Interviewer: What chemical problem does this site pose?

Designer: The target is a carrier domain-containing protein from Candidatus Anaerobiospirillum pullistercoris, possibly just one domain of it. Its largely helical surface mixes greasy side chains with acidic ones, so a binder has to cover the former without stranding the latter away from water. All the structures and shifts in binding we discuss come from computation, not experiment.

Interviewer: Here is the target: MVTANDALALLQQIGRSDITITDQSLMSEGKLNSIDIMDLVGAIESKYNCIIDAELIDVECFESCDAIAKFIDKVLA

And here is the starting nanobody, our first baseline: QVQLQESGGGLVQPGGSLRLSCAASGSIDGLIVEGWYRQDPGKGRELVALINDDGRLIYAGSVKGRFTISRDNAKNTVYLEMSSLKPEDTAVYYCNAVKEDDGGDYEDFWGQGTQVTVSS

The predicted pose of the binder on its target:
């Protein structure tokens, strides 16, 4: 089960150490930009050795660390 | 230094189609991600679709199978083809581009937005 801390580590890996585990509305408030999304998808694929189907991606997947973690669980299920 | 000009928005009935265009001009070398976001009043911008310089595509789940993003490199224009439009697709649609500068930093550029209204 992927945790919000796992998602935070991925954000740190792509260079976003400024994001905290409690931040919400990351996409809605523009804290994540388009390159961050592409980098994050790539980091998930690398860490979990998977290929993310575009059909699984929803904008809400990136609003918080908890949302990212739930998205990864969905990808790996 | 990068200008983005959206066009193609308007009023359409549910089930209708629109094509949005975003023409990029200015210092456009180094654009690495382009896409579309949309915004309801009082809310933040939501991702609709992205395309990177390798051609990888990302869509929001709510638009998959109905919207298609594409890029014409000769015209420096990104398109969003919208079909099977629903009232919940009503929003201001913003073109976005991200550029990598000479120092390896990223710059965001946004258009002024184009209104799409789907009204039954």
């Amino acid at each position: 089960m992927v945790t919000a801390n796992d998602a935070l580590a991925l954000l740190q890996q792509i260079g976003r150490s400024d994001i905290t585990i409690t931040d919400q509305s990351l996409m809605s408030e523009g804290k994540l930009n388009s390159i961050d999304i592409m980098d994050l998808v790539g980091a998930i694929e690398s860490k979990y050795n998977c290929i993310i189907d575009a059909e699984l991606i929803d904008v809400e997947c990136f609003e918080s660390c908890d949302a990212i973690a739930k998205f990864i669980d969905k990808v790996l299920a | 230094q990068v200008q983005l000009q959206e066009s193609g928005g308007g009023l359409v009935q549910p089930g209708g189609s629109l094509r949005l265009s975003c023409a990029a001009s200015g210092s456009i070398d180094g654009l690495i991600v382009e896409g579309w976001y949309r915004q309801d009043p009082g809310k933040g911008r939501e991702l609709v679709a992205l395309i990177n310089d390798d051609g990888r595509l990302i869509y929001a789940g709510s638009v998959k199978g109905r919207f298609t993003i594409s890029r014409d490199n000769a015209k420096n224009t990104v398109y969003l083809e919208m079909s099977s439009l629903k009232p919940e697709d009503t929003a201001v649609y913003y073109c976005n581009a991200v550029k990598e500068d000479d120092g390896g930093d990223y710059e965001d550029f946004w258009g002024q937005g184009t209104q799409v209204t789907v009204s039954s």

Numbering runs sequentially along each chain, with no antibody scheme. The first round is V33I, in CDR1. What happens?

Designer: It performs about the same in silico. The starting design has no reliable placement on the target, and the slightly larger isoleucine finds no lasting contact. The baseline stays.

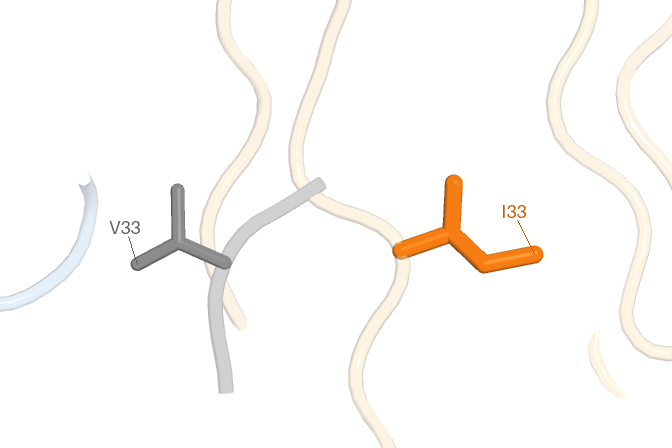
V33I, with the old binder overlaid on the new pose, the old side chain gray and the new one orange; target residues, blue in these close-ups, are too distant to appear. In every panel, a dashed line is a polar contact in that particular model; a bond that most other predictions lack is treated as absent in the text.

Interviewer: What about Y59F/Y106R, in CDR2 and CDR3?

Designer: The modelled interface is no better or worse, though specific contacts appear. The binder's F59 forms a backbone-to-backbone hydrogen bond with target V59, while R106 lies against target I35 and makes a salt bridge with target D39. Arginine suits such mixed surroundings, with its hydrocarbon stem and charged tip, but with no overall gain the pair is dropped.

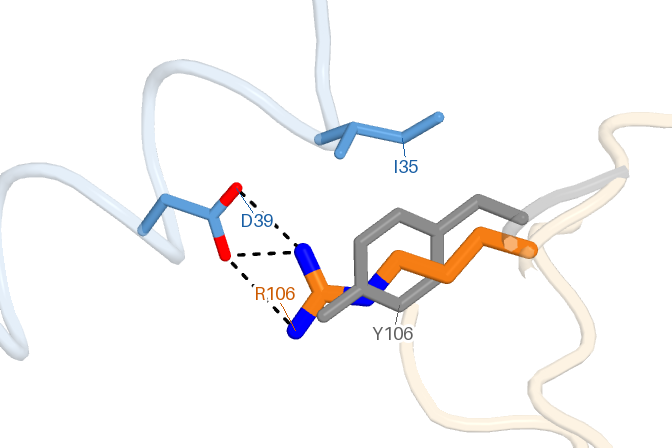
Y106R beside target I35 and D39, with the old binder overlaid on the new pose.

Interviewer: And I58G/V98Y?

Designer: That pair roughly matches the baseline in silico. It strips a side chain from CDR2 and adds an aromatic ring to CDR3. The binder's placement remains uncertain, so opposing effects could be hidden here.

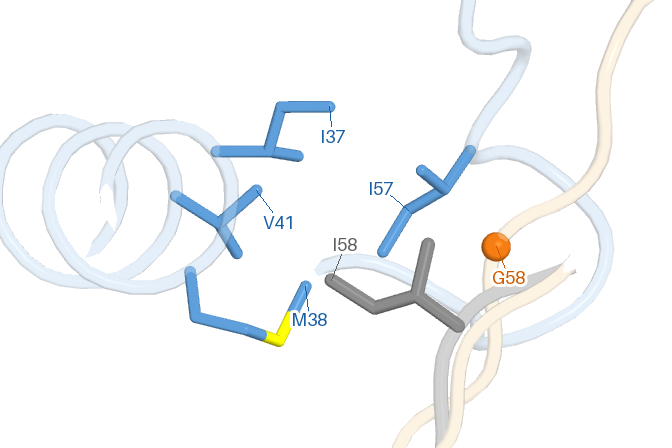
I58G with target I37, M38, V41 and I57.

Interviewer: How does N52W fare?

Designer: It leaves the modelled interface about level. Tryptophan offers far more surface than asparagine at this CDR2 position, but the extra bulk yields no dependable pose.

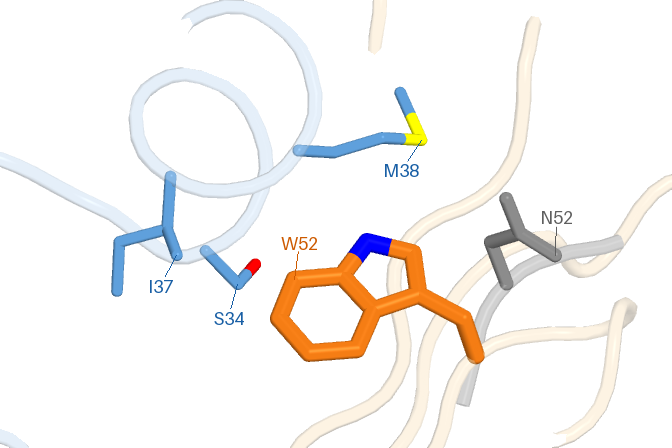
N52W with target S34, I37 and M38.

Interviewer: What comes of V33T/Y59F?

Designer: The modelled interface deteriorates. Threonine swaps one of valine's methyl groups for a hydroxyl, and phenylalanine removes tyrosine's hydroxyl. Since Y59F also appears in a neutral pair, the added polarity at 33 is a reasonable suspect, but neither change is tested alone and there are no trustworthy contacts to consult.

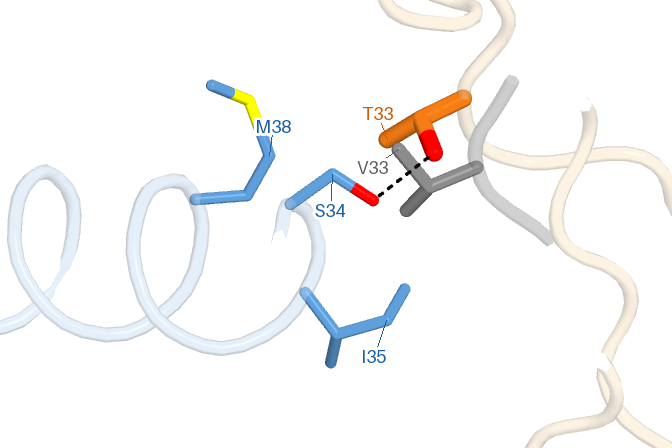
V33T with target S34, I35 and M38.

Interviewer: Take N52V/R56S, both in CDR2.

Designer: This design underperforms in silico. It gives up an amide and a long, positively charged side chain together. With the pose unresolved before and after, this round cannot say which loss matters.

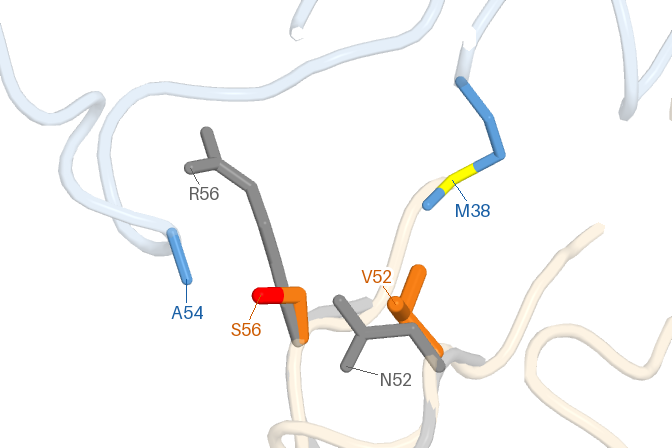
N52V/R56S with target M38 and A54, the old binder overlaid on the new pose.

Interviewer: What does V98I/Y106F do?

Designer: Little changes in the modelled interface. Both changes make CDR3 a little more hydrophobic, yet the binder still has no settled place on the target. We keep the original residues.

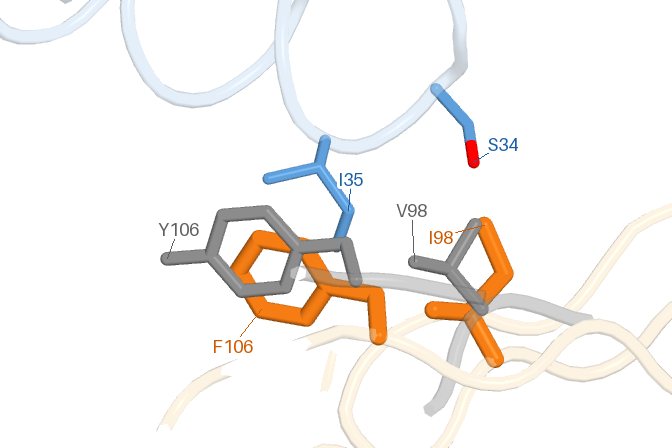
V98I/Y106F with target S34 and I35.

Interviewer: And N52V by itself?

Designer: It underperforms the baseline in silico, so it could account for the earlier decline alongside R56S. Tryptophan is tolerated here, which argues against a simple size limit or a strict need for the amide. Perhaps valine's branching close to the backbone suits the loop poorly, though no reliable pose supports that inference.

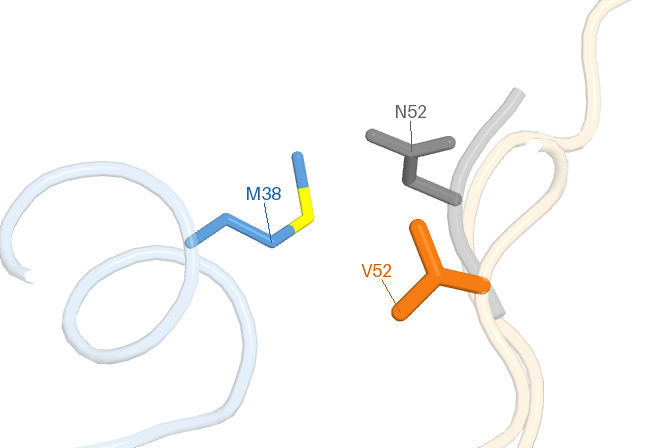
N52V with target M38.

Interviewer: How about D29S/V33I, in CDR1?

Designer: The modelled interface holds about steady. Removing a negative charge could in principle ease the approach to an acidic target, but the pair does no more than V33I alone, and the placement remains doubtful.

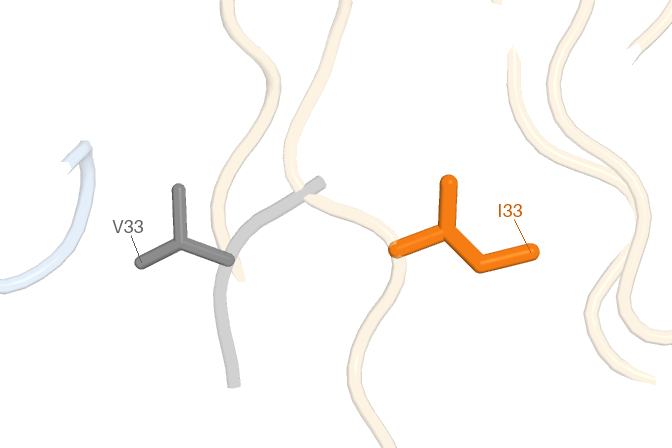
V33I, with the old binder overlaid on the new pose and no target residue near enough to draw.

Interviewer: What is the result of D108E?

Designer: In silico, it is on a par with the baseline. This CDR3 side chain grows by one carbon and keeps its charge, and no credible pose emerges.

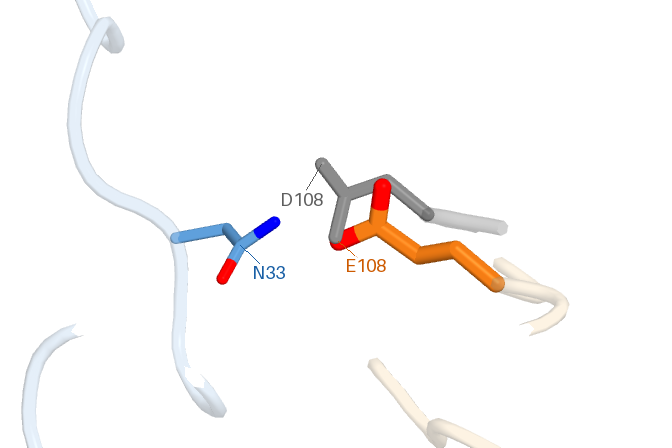
D108E with target N33.

Interviewer: And R56S/G103D?

Designer: The modelled interface neither improves nor deteriorates appreciably. CDR2 loses a positive charge and CDR3 gains a negative one. That might seem unwelcome near an acidic surface, but a binder with no defined position may have little to lose.

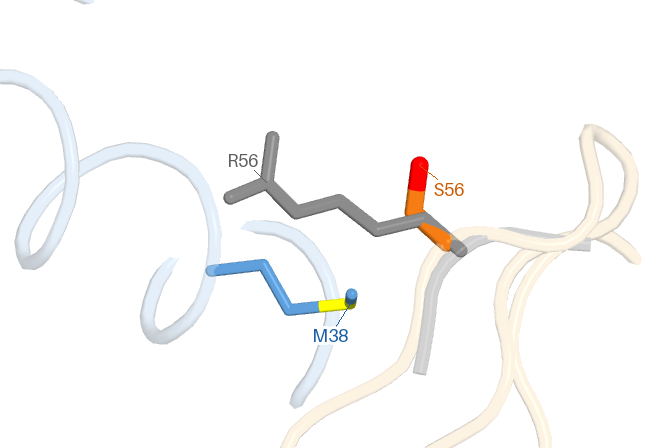
R56S with target M38, the old binder overlaid on the new pose.

Interviewer: What happens with L57F/I58K?

Designer: The pair underperforms in silico. Neighbouring aliphatic residues in CDR2 become an aromatic ring and a charged chain. Either could be responsible, and the uncertain poses offer no explanation.

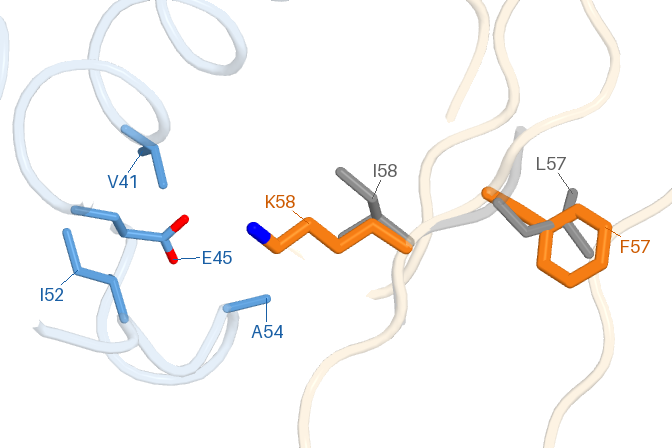
L57F/I58K with target V41, E45, I52 and A54.

Interviewer: How does D105E compare?

Designer: It comes out about even in silico. As at 108, lengthening an acidic CDR3 side chain leaves the docking unresolved. The baseline is still the starting sequence.

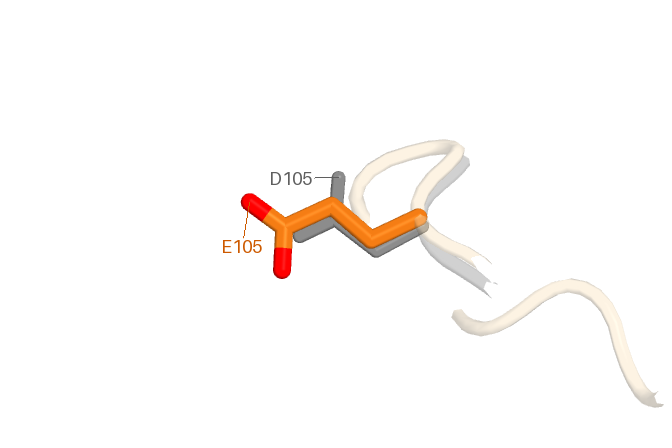
D105E, with no target residue near enough to draw.

Interviewer: What about L57T, in CDR2?

Designer: The modelled interface improves, and this becomes the baseline. The binder now takes a defined position, with its L50 against target S34 and M38 and its V33 against target S34 and I35. T57 itself only grazes target A54, too little to explain the gain. A smaller, more polar residue may let the surrounding strand settle against the target, but that is an inference.

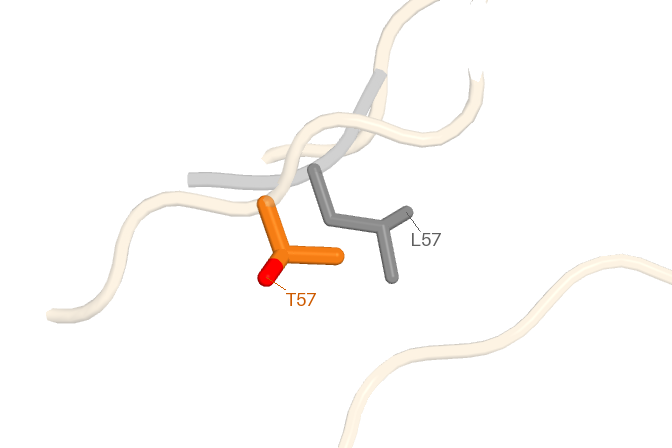
L57T, with no target residue near enough to draw.

Interviewer: On that baseline, what does L50M/T57E do?

Designer: It underperforms by a wide margin in silico, and the defined pose disappears. With it go L50's contacts with target S34 and M38 and T57's light touch on target A54. Flexible methionine may fill leucine's space less well, or glutamate may be repelled by the acidic surface. The round cannot separate these possibilities, and we keep L50 and T57.

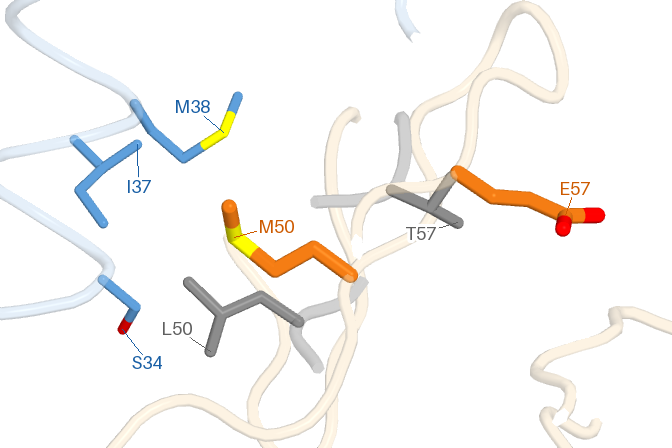
L50M/T57E with target S34, I37 and M38.

Interviewer: And L31I/V33I, in CDR1?

Designer: The modelled interface improves greatly, and both changes join L57T in the baseline. Where V33 meets target S34 and I35, I33 also reaches target M38, a good hydrophobic partner for its extra carbon. Position 31 has no persistent target contact as either residue. Elsewhere, the binder's I58 gains contact with target D58, while its I32 loses contact with target I35, suggesting a small repositioning.

The contacts point toward I33, but L31I could help by shaping the loop, so the credit belongs to the pair. V33I alone is neutral in the starting sequence, so any benefit seems to depend on T57, I31 or both.

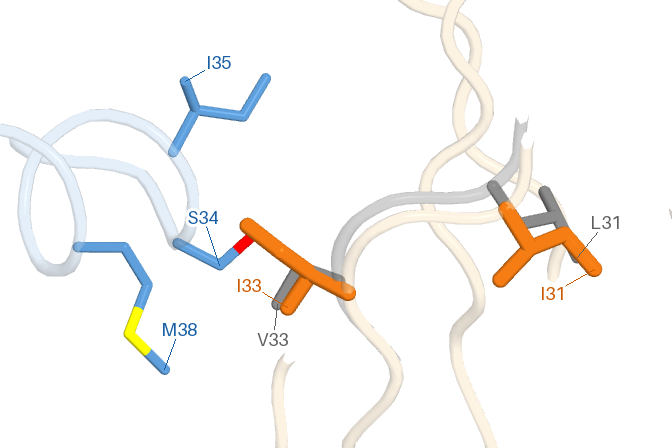
L31I/V33I with target S34, I35 and M38.

Interviewer: What comes of D29S/E34L?

Designer: Here the modelled interface deteriorates sharply, and the baseline stays. Neither of these CDR1 positions holds a steady target contact before or after, so the contacts do not explain it. The binder's E34 adjoins I33 and might support the local structure. D29S appears earlier in a neutral pair, but on a different baseline, so it cannot be cleared.

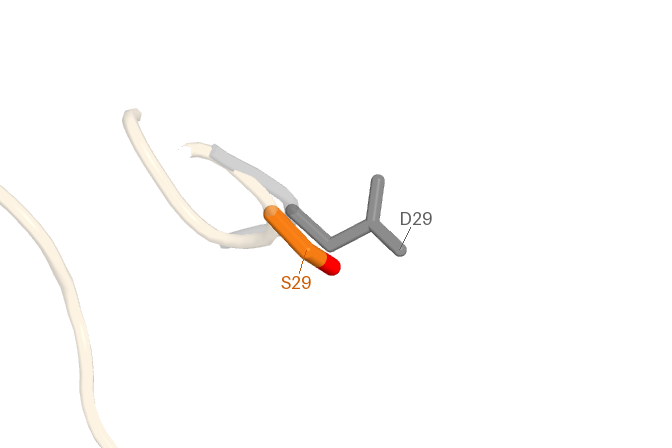
D29S, with no target residue near enough to draw.

Interviewer: Which design is best overall?

Designer: The one carrying L31I/V33I/L57T. It far outperforms the start in silico, and its interface is predicted with confidence. Its sequence is: QVQLQESGGGLVQPGGSLRLSCAASGSIDGIIIEGWYRQDPGKGRELVALINDDGRTIYAGSVKGRFTISRDNAKNTVYLEMSSLKPEDTAVYYCNAVKEDDGGDYEDFWGQGTQVTVSS

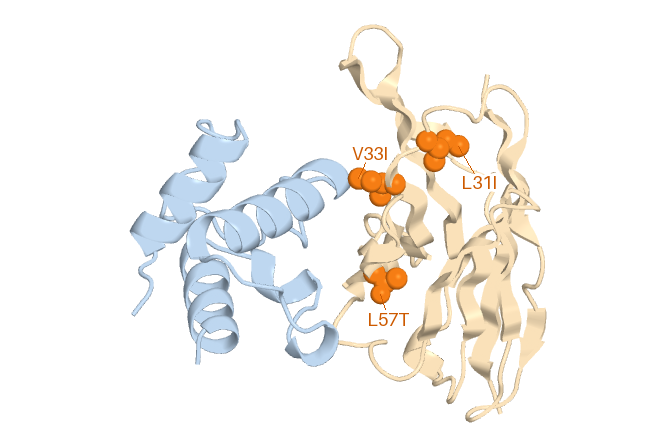
The whole final complex, with the target pale blue, the binder pale orange and the side chains that differ from the start as orange spheres.

Interviewer: So what does this target want from a binder?

Designer: The predictions favor hydrophobic cover for the target's helical patch at S34, I35 and M38. The binder's I33 meets all three, L50 meets S34 and M38, V98 and Y106 flank I35, and N52 rests against M38. The binder's I58 bridges from target M38 to target I57, D58 and V59, and framework L47 also leans on that valine.

Polar contacts border this core. The binder's R56 lies along target V41 and forms a salt bridge with target E45, a fitting job for a long, positive side chain. The backbone of binder Y59 pairs with that of target V59, and the backbone of binder G61 hydrogen-bonds to target E60. Framework K64 lies against target E55 and hydrogen-bonds to the backbone of target A54, E55 and I57. These roles come from the final model, and most are not tested individually.

The predictions also favor a small, uncharged threonine at binder position 57, and isoleucines at 31 and 33 together. They argue against valine at 52 and against the pairs V33T/Y59F, L57F/I58K, L50M/T57E and D29S/E34L. The preferred binder keeps aliphatic side chains over the greasy patch, offers a positive charge to the acidic rim, and retains D29 and E34, even though neither has a steady contact with the target.